Scientist: The target is the S1 RNA-binding domain entry for a Staphylococcus aureus transcription accessory protein: MQSVEDAIKGAQDIIAEQISDNPKYRTKILKDMYHQGVLTTSKKKNAEDEKGIFEMYYAYSEPIKRIANHRVLAVNRGEKEKVLSVKFEFDTTSVEDFIARQEIIIIM

The starting minibinder has 79 residues: DEELVEDFEEYQEVYEEALEEIKEDPSGETLEALSRAARWMLILAIKSGDPHLIKTAASSQLIVIIYKLRLEEEEEEEN

Predicted starting complex, target first:
């Protein structure tokens, strides 16, 4: 016999899957990310990069639609080596509002 | 590019682990881990040009947004 709390969690998971599979929302977030996305990198405090392998990324920012593939790979590697702090942002407010209007409170 | 896809797959595994964690313990920390993995998936997918990876990454971002909205409602109730 499931508790009420388990039933609520199950319903929330189903709703999340339904929203995440909706092509209208996927298209909206892809468009917003492509047009607004900016990748910004900085050197982590006290990070060691004695050969300066990642020096060009110590204070770097570029829109996602323009950044070259090899730079994305390099930035990812600099983050994994704990040399770079990587931030990429795009405003998700429009998608959040779109979901809220369509799903209406749903049910929550 | 194979490197982009390999990196995408690595972050997809990280994302799936983070998704299980936030389902069990919704918090700012578990949301940040999920969000970070999903954003790397999205960037790598877009640069790869692979429509299947792009679709997967977009769905993952939508899941992150849903958990963000749920946590924001919980914080407002605790004022």
């Amino acid at each position: 016999m499931q508790s009420v709390e388990d039933a609520i969690k199950g319903a929330q998971d189903i709703i999340a899957e339904q929203i995440s599979d909706n092509p209208k929302y996927r298209t909206k977030i892809l468009k917003d990310m492509y047009h607004q996305g900016v990748l910004t990198t900085s050197k982590k405090k006290n990070a060691e990069d004695e050969k300066g392998i990642f020096e060009m990324y110590y204070a770097y920012s570029e829109p996602i639609k323009r950044i070259a593939n090899h730079r994305v790979l390099a930035v990812n590697r600099g983050e994994k080596e704990k040399v770079l702090s990587v931030k990429f942002e795009f405003d998700t407010t429009s998608v959040e509002d779109f979901i809220a209007r369509q799903e209406i409170i749903i049910i929550m | 590019d194979e490197e982009l896809v390999e990196d995408f797959e690595e972050y997809q595994e990280v994302y799936e682990e983070a998704l299980e964690e936030i389902k069990e313990d919704p918090s700012g920390e578990t949301l940040e881990a999920l969000s970070r993995a999903a954003r790397w998936m999205l960037i790598l997918a877009i640069k790869s040009g692979d429509p299947h990876l792009i679709k997967t990454a977009a769905s993952s971002q939508l899941i992150v947004i849903i958990y963000k909205l749920r946590l924001e409602e919980e914080e407002e109730e605790e004022n």

What does the site look like?

Colleague: Binder helix 1 lies along target L73, N76 and K80. Helix 2 covers a hydrophobic patch including target M33, V72 and F88, while helix 3 runs past target Q12, S20, I29 and E96. All structures, gains, losses and ties here are computed estimates, not measurements.

Scientist: Binder R39 touches target F88, and A58 meets target R26 and L30. Does R39A+A58T improve on the start?

Colleague: Yes, predicted binding improves, making this the current lead. A39 keeps the F88 contact, and T58 adds target I29. Shedding a charge beside the hydrophobic patch or adding packing could explain it.

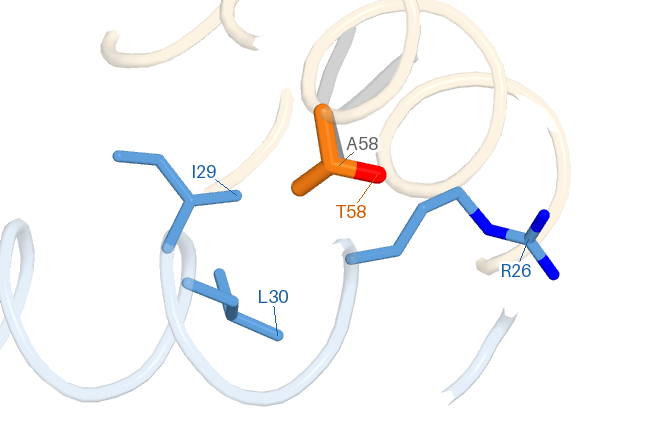
A58T beside target R26, I29 and L30, with the old side chain gray, the new orange and target residues blue. Dashes in these pictures mark polar contacts in a single prediction; a bond that most other predictions lack is treated as absent in the text.

Scientist: Binder R36 pairs with target E79, I46 touches L30, R70 hydrogen-bonds to Q12's backbone, and L71 has no steady partner. Does R36L+I46K+R70F+L71R make the binder stick better?

Colleague: No, predicted binding is worse. L36 and F70 rest against target F88 and Q12, but their side chains cannot form the old polar bonds, which may be the cost.

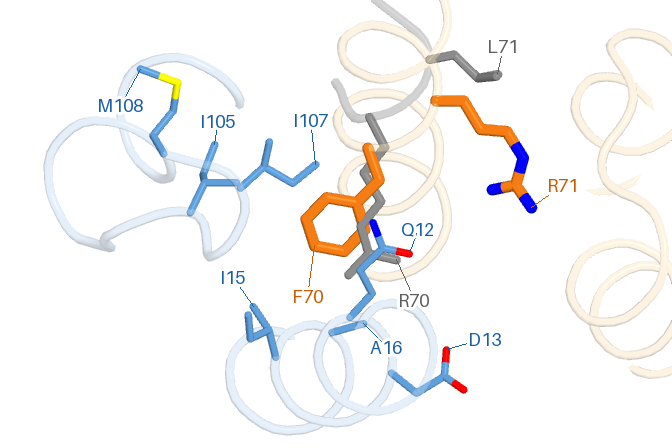
R70F and L71R near target Q12, D13 and I107.

Scientist: Binder E3 touches target L73, D7 bonds to N76 and K80, and R70 to Q12. W40 spans target V75, N76, V86 and F88 and hydrogen-bonds to E79. Does E3W+D7Q+W40F+R70L make the association less stable?

Colleague: Yes, far less stable in the prediction. F40 covers less surface and loses the E79 bond, Q7 gives up a salt bridge, and L70 loses the backbone bond. W3's broader packing apparently cannot compensate.

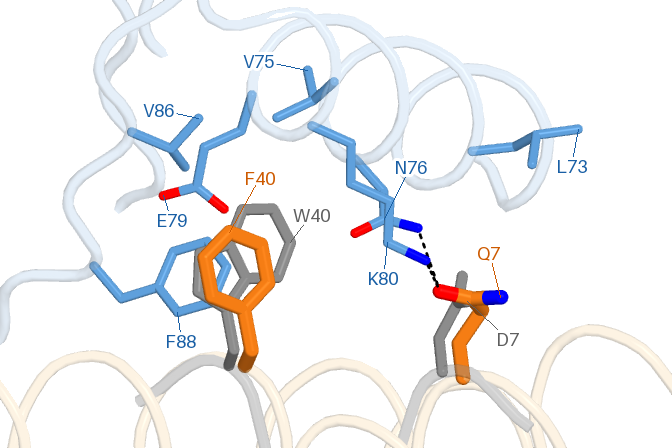
W40F and D7Q near target N76, E79, K80 and F88.

Scientist: Binder K47 bonds to the backbones of target I64 and I67. T58 touches target R26, I29 and L30, I63 meets A16 and S20, and Y67 grazes D13. Is K47N+T58E+I63Y+Y67R good or bad for binding?

Colleague: Bad, as modelled, despite salt bridges from E58 to target R26 and R67 to D13. The shorter N47 bonds to target I67 and N69 but loses I64 and its packing, possibly outweighing those gains.

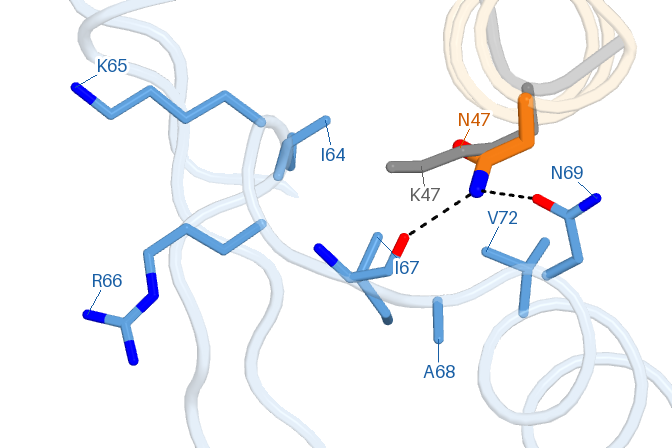
K47N beside target I64, I67 and N69.

Scientist: Binder L4 touches target N69 and L73, L42 meets M33, R70 bonds to Q12, and L71 lacks a partner. Would L4V+L42Y+R70M+L71E disrupt binding?

Colleague: Yes, severely, by prediction. V4 loses N69 and M70 loses the hydrogen bond. Y42 bonds to the backbones of target L30 and Y34, but its bulk may disturb nearby packing: binder I46 leaves L30.

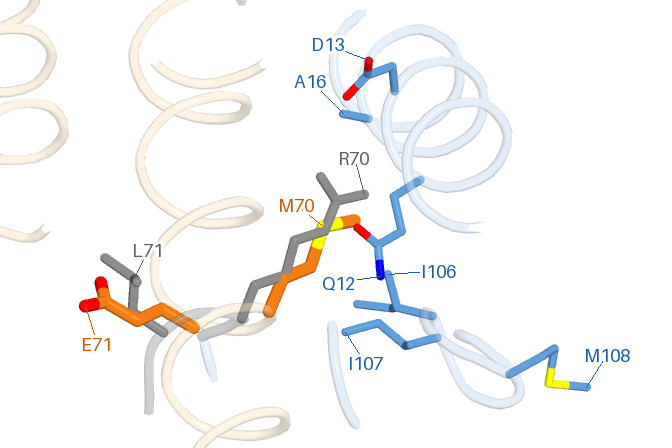
R70M and L71E near target Q12 and I107.

Scientist: Binder A39 touches target F88, and T58 meets R26, I29 and L30. Does A39Q+T58A improve on the current lead?

Colleague: No, predicted binding is on a par, so the lead stays. Q39 keeps F88, while A58 loses I29. Threonine seems dispensable, so removing R39 may have mattered more earlier, though neither replacement is isolated.

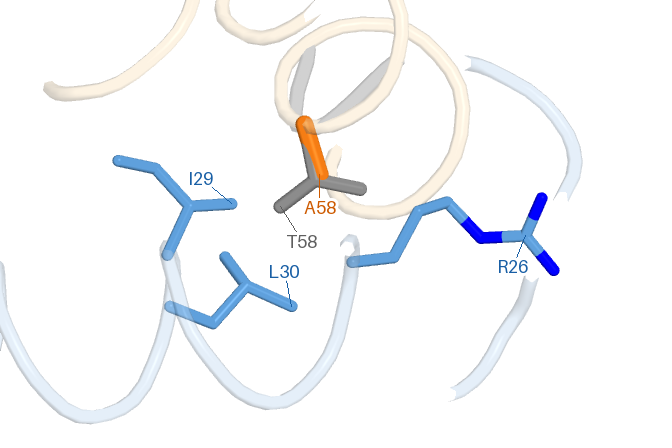
T58A beside target R26, I29 and L30.

Scientist: Binder D7 bonds to target N76 and K80, W40 covers the patch beside E79, K68 pairs with E96, and E74 grazes M108. Does D7E+W40E+K68Y+E74R give a tighter hold?

Colleague: No, predicted binding is far worse. The variant has no reliable placement, so its contacts are unknown. Exchanging a large ring for a negative charge beside target E79 is a plausible cause.

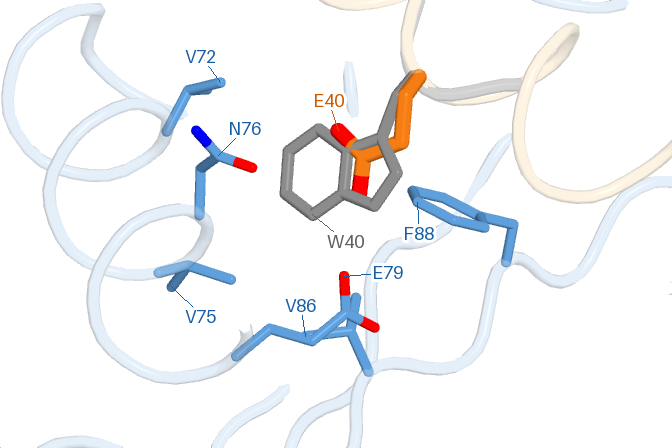
W40E laid onto the current lead's pose, near target N76, E79 and F88.

Scientist: Binder A39 touches target F88, L44 grazes V72, and L69 meets E96. L62 nestles among target S20, Y25, R26 and I29. Does A39Q+L44A+L62A+L69D destabilize the complex?

Colleague: Yes, computed stability falls. A62 reaches only S20, probably leaving a hollow, and D69 puts a negative charge near target E96, which likely repels it.

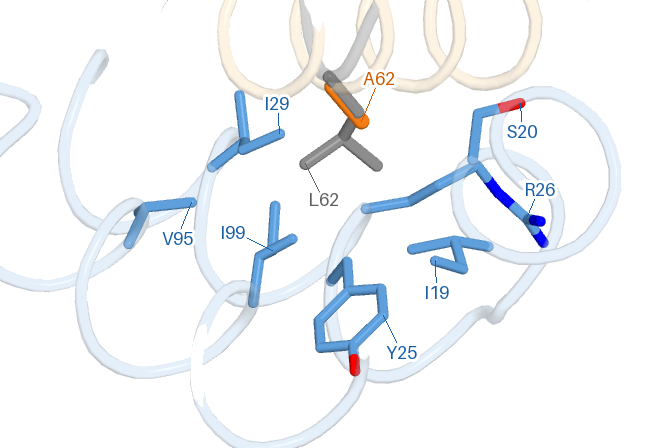
L62A among target S20, Y25, R26 and I29.

Scientist: Binder Y11 hydrogen-bonds to target N76, W40 to E79 and R70 to Q12, while K23 grazes D13. Good or bad for binding: Y11A+K23E+W40F+R70E?

Colleague: Very bad, the prediction says. F40 keeps tryptophan's packing partners, but those hydrogen bonds vanish, A11 loses contact and E70 only skims Q12. Aromatic packing alone seems insufficient.

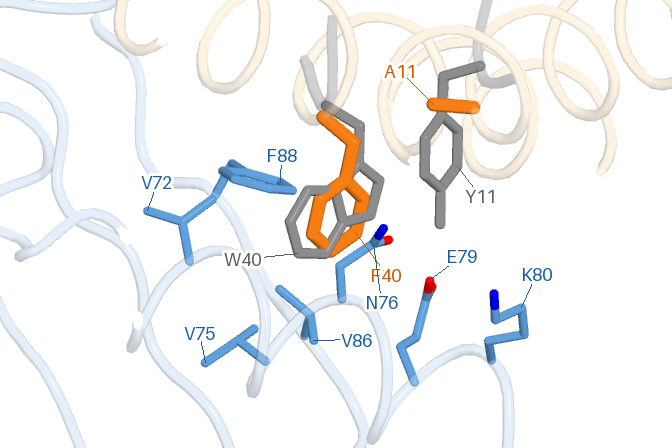
W40F and Y11A near target N76, E79 and K80.

Scientist: With binder W40 spread over the target's V86 and F88 patch and R70 bonded to Q12, would W40L+R70I disrupt binding?

Colleague: Yes, predicted binding drops sharply. L40 only brushes target N76 and V86, and I70 touches Q12 without bonding. Binder R36 also loses its salt bridge to E79. Leucine probably underfills the patch, though either replacement could contribute.

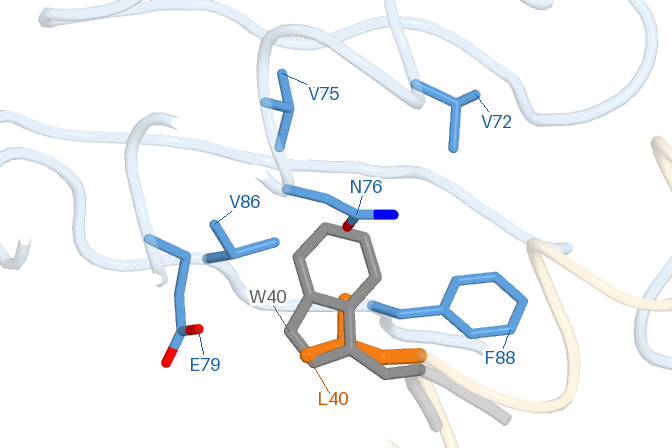
W40L beside target N76, E79, V86 and F88.

Scientist: Binder A39 and W40 share target F88, S59 bonds to S20's backbone, and I63 touches A16 and S20. Does A39I+W40M+S59H+I63Q bind better than the current lead?

Colleague: No, modelled binding declines. H59 bonds to target E17 and D21, and Q63 to A16 and S20. But M40 retains only N76 and F88, again suggesting that tryptophan is hard to replace.

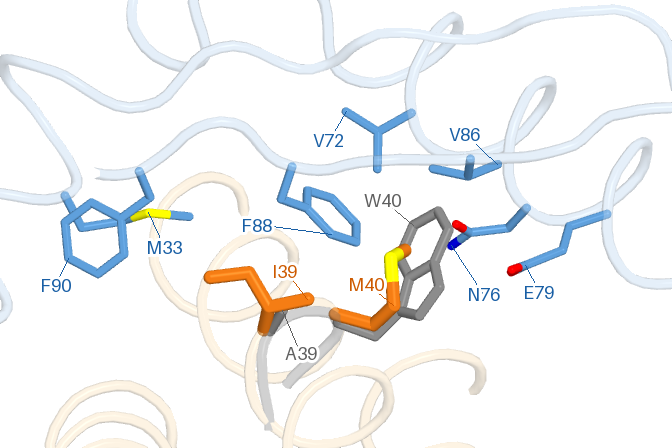
W40M and A39I near target N76 and F88.

Scientist: Binder K23 grazes target D13, and R36 bonds to E79 and V86. I43 touches target I64, V72 and F88, and I66 meets A16 and I19. Does K23R+R36H+I43V+I66V make it stick better?

Colleague: Yes, predicted binding improves, and this becomes the current lead. R23 forms a salt bridge with D13, and H36 hydrogen-bonds to E79 while lying against V86 and F88. Both valines keep the old partners, and V43 adds target M33. Histidine's polar ring may suit that mixed surface, but no replacement earns sole credit.

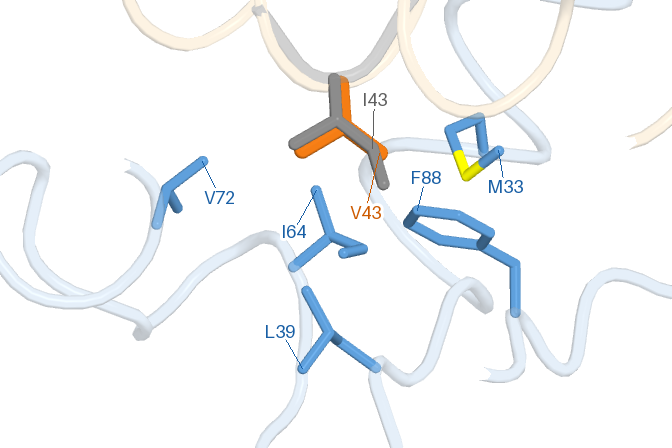
I43V among target M33, I64, V72 and F88.

Scientist: Binder H36 now meets target E79, V86 and F88, and L62 touches S20, Y25, R26 and I29. Does H36R+L62V make the association less stable?

Colleague: Yes, by prediction. R36 pairs with E79 but lacks the ring's packing, and V62 trades target R26 for I19. Either could loosen the fit.

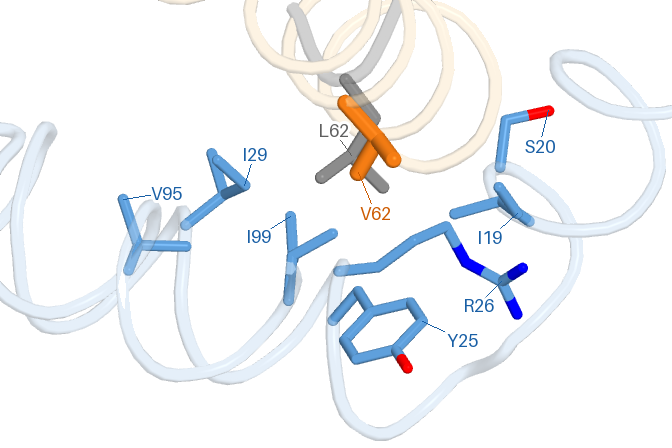
L62V near target I19, Y25, R26 and I29.

Scientist: Binder W40 bonds to target E79, and L62 sits by R26 and I29. Is W40L+L62V good or bad?

Colleague: Bad for predicted binding. L40 makes only glancing contacts, V62 again exchanges R26 for I19, and binder Y11 loses its bond to target N76. The smaller side chains probably fill their sites less well.

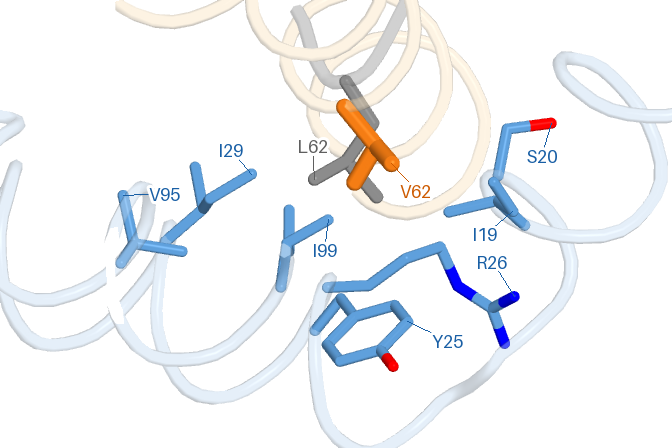
L62V among target I19, S20, Y25 and I29.

Scientist: Binder L69 touches target E96, and E73 grazes I107. Would L69M+E73A disrupt binding?

Colleague: No, predicted binding looks undisturbed, and the lead stays. M69 adds target I99 and A100, while A73 has no steady partner. This end of helix 3 seems to tolerate both, without benefiting from the extra packing.

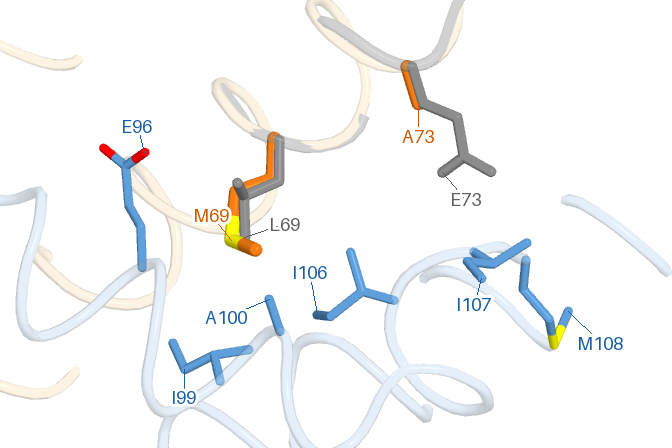
L69M and E73A near target E96, I99, A100 and I107.

Scientist: Binder L4 touches target N69 and L73, Y11 bonds to N76 and E79, R23 to D13, and R70 to Q12. Does L4E+Y11M+R23I+R70M improve on the current lead?

Colleague: No, computed binding declines. E4 gains a hydrogen bond to N69, but the other replacements remove polar bonds. Nonpolar side chains probably suit those partners poorly.

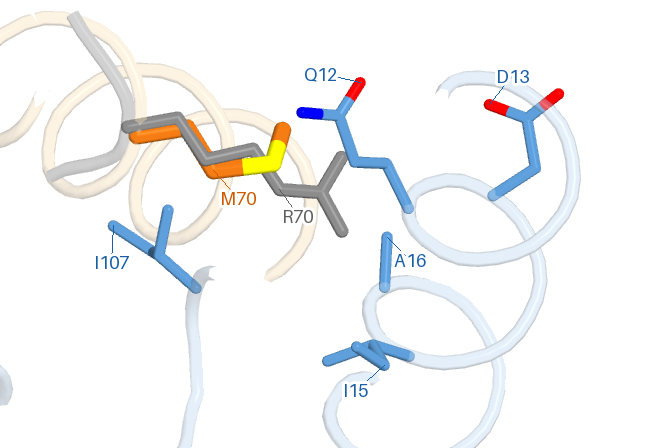
R70M near target Q12 and D13.

Scientist: Binder L4 rests on target N69 and L73, and L69 on E96, while R23 and R70 bond to D13 and Q12. Does L4P+R23L+L69R+R70M strengthen the hold?

Colleague: No, predicted binding is much worse. P4 and L23 lose contact, R69 merely skims E96, and M70 lacks the backbone bond. Proline may also unsettle helix 1.

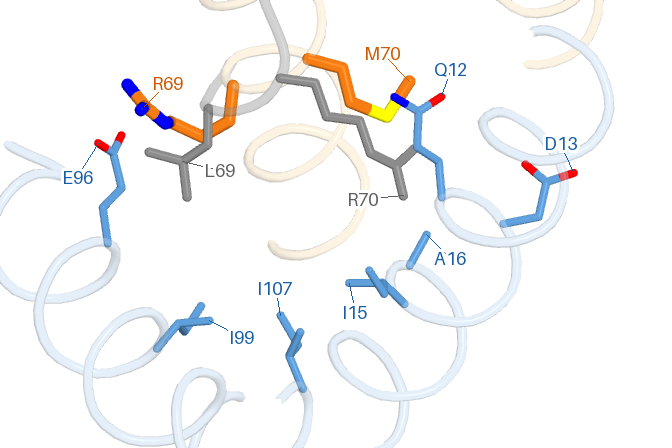
R70M and L69R near target Q12 and E96.

Scientist: Binder D7 bonds to target N76, A39 touches F88, I54 meets L30, and Q61 meets I29 and F90. Does D7T+A39I+I54K+Q61T destabilize the association?

Colleague: No, modelled stability is about the same, so the lead stays. T7 loses the bond and T61 loses F90, but I39 adds target M33 and K54 keeps L30. Small effects may cancel.

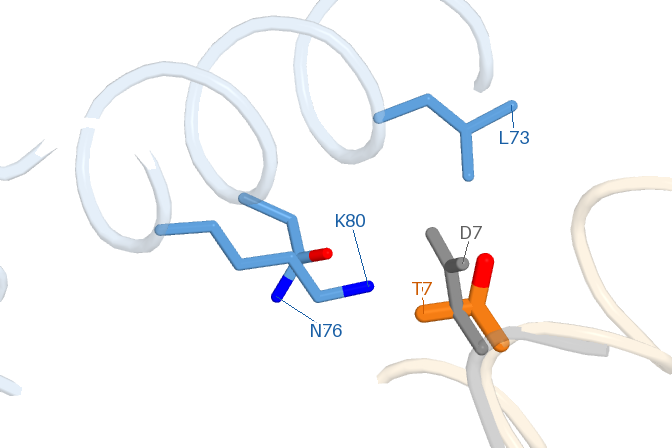
D7T near target L73, N76 and K80.

Scientist: Binder L4 touches target N69 and L73, and K47 bonds to the backbones of target I64 and I67. K55 faces the like-charged target R26, and V66 meets A16 and I19. Good or bad: L4I+K47W+K55D+V66I?

Colleague: Very bad, as predicted, although D55 pairs with R26. I4 loses contact, and W47 abandons the backbone bonds for target N69 and L73. As with asparagine, losing lysine's reach to I64 may hurt.

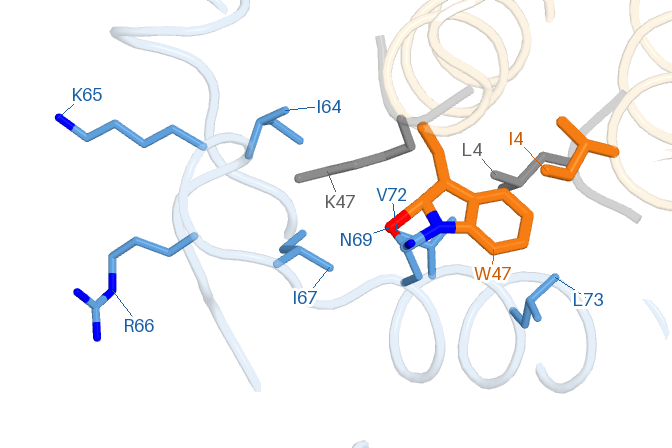
K47W and L4I near target I64, I67, N69 and L73.

Scientist: Which design is best overall?

Colleague: The predictions favor R39A+A58T together with K23R+R36H+I43V+I66V, whose interface is confidently modelled: DEELVEDFEEYQEVYEEALEEIREDPSGETLEALSHAAAWMLVLAIKSGDPHLIKTATSSQLIVIVYKLRLEEEEEEEN

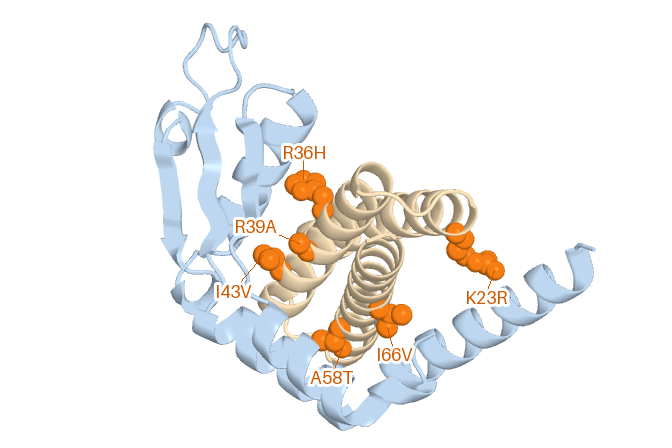
The final complex, with the target pale blue, the binder pale orange and side chains differing from the start as orange spheres.

Scientist: What does this target want from a binder?

Colleague: Replacements come in groups, so individual roles are inferred. On binder helix 2, the predictions favor tryptophan at 40, covering target V86 and F88 while bonding to E79. They also favor a polar ring at 36, compact hydrophobic residues at 42, 43 and 46, and lysine at 47 to reach the target backbone.

On helix 3, they favor leucine at 62 against target Y25 and I29, and arginine at 70 for Q12's backbone. Helix 1 adds L4 against target L73, Y11 bonded to N76 and E79, and R23 paired with D13.

Binder 39 seems to accept several uncharged residues. The predictions discourage shrinking 40 or 62, stripping polar bonds from 11, 23, 47 or 70, and placing an acid at 69 beside target E96. New salt bridges elsewhere do not rescue predicted binding when those anchors go.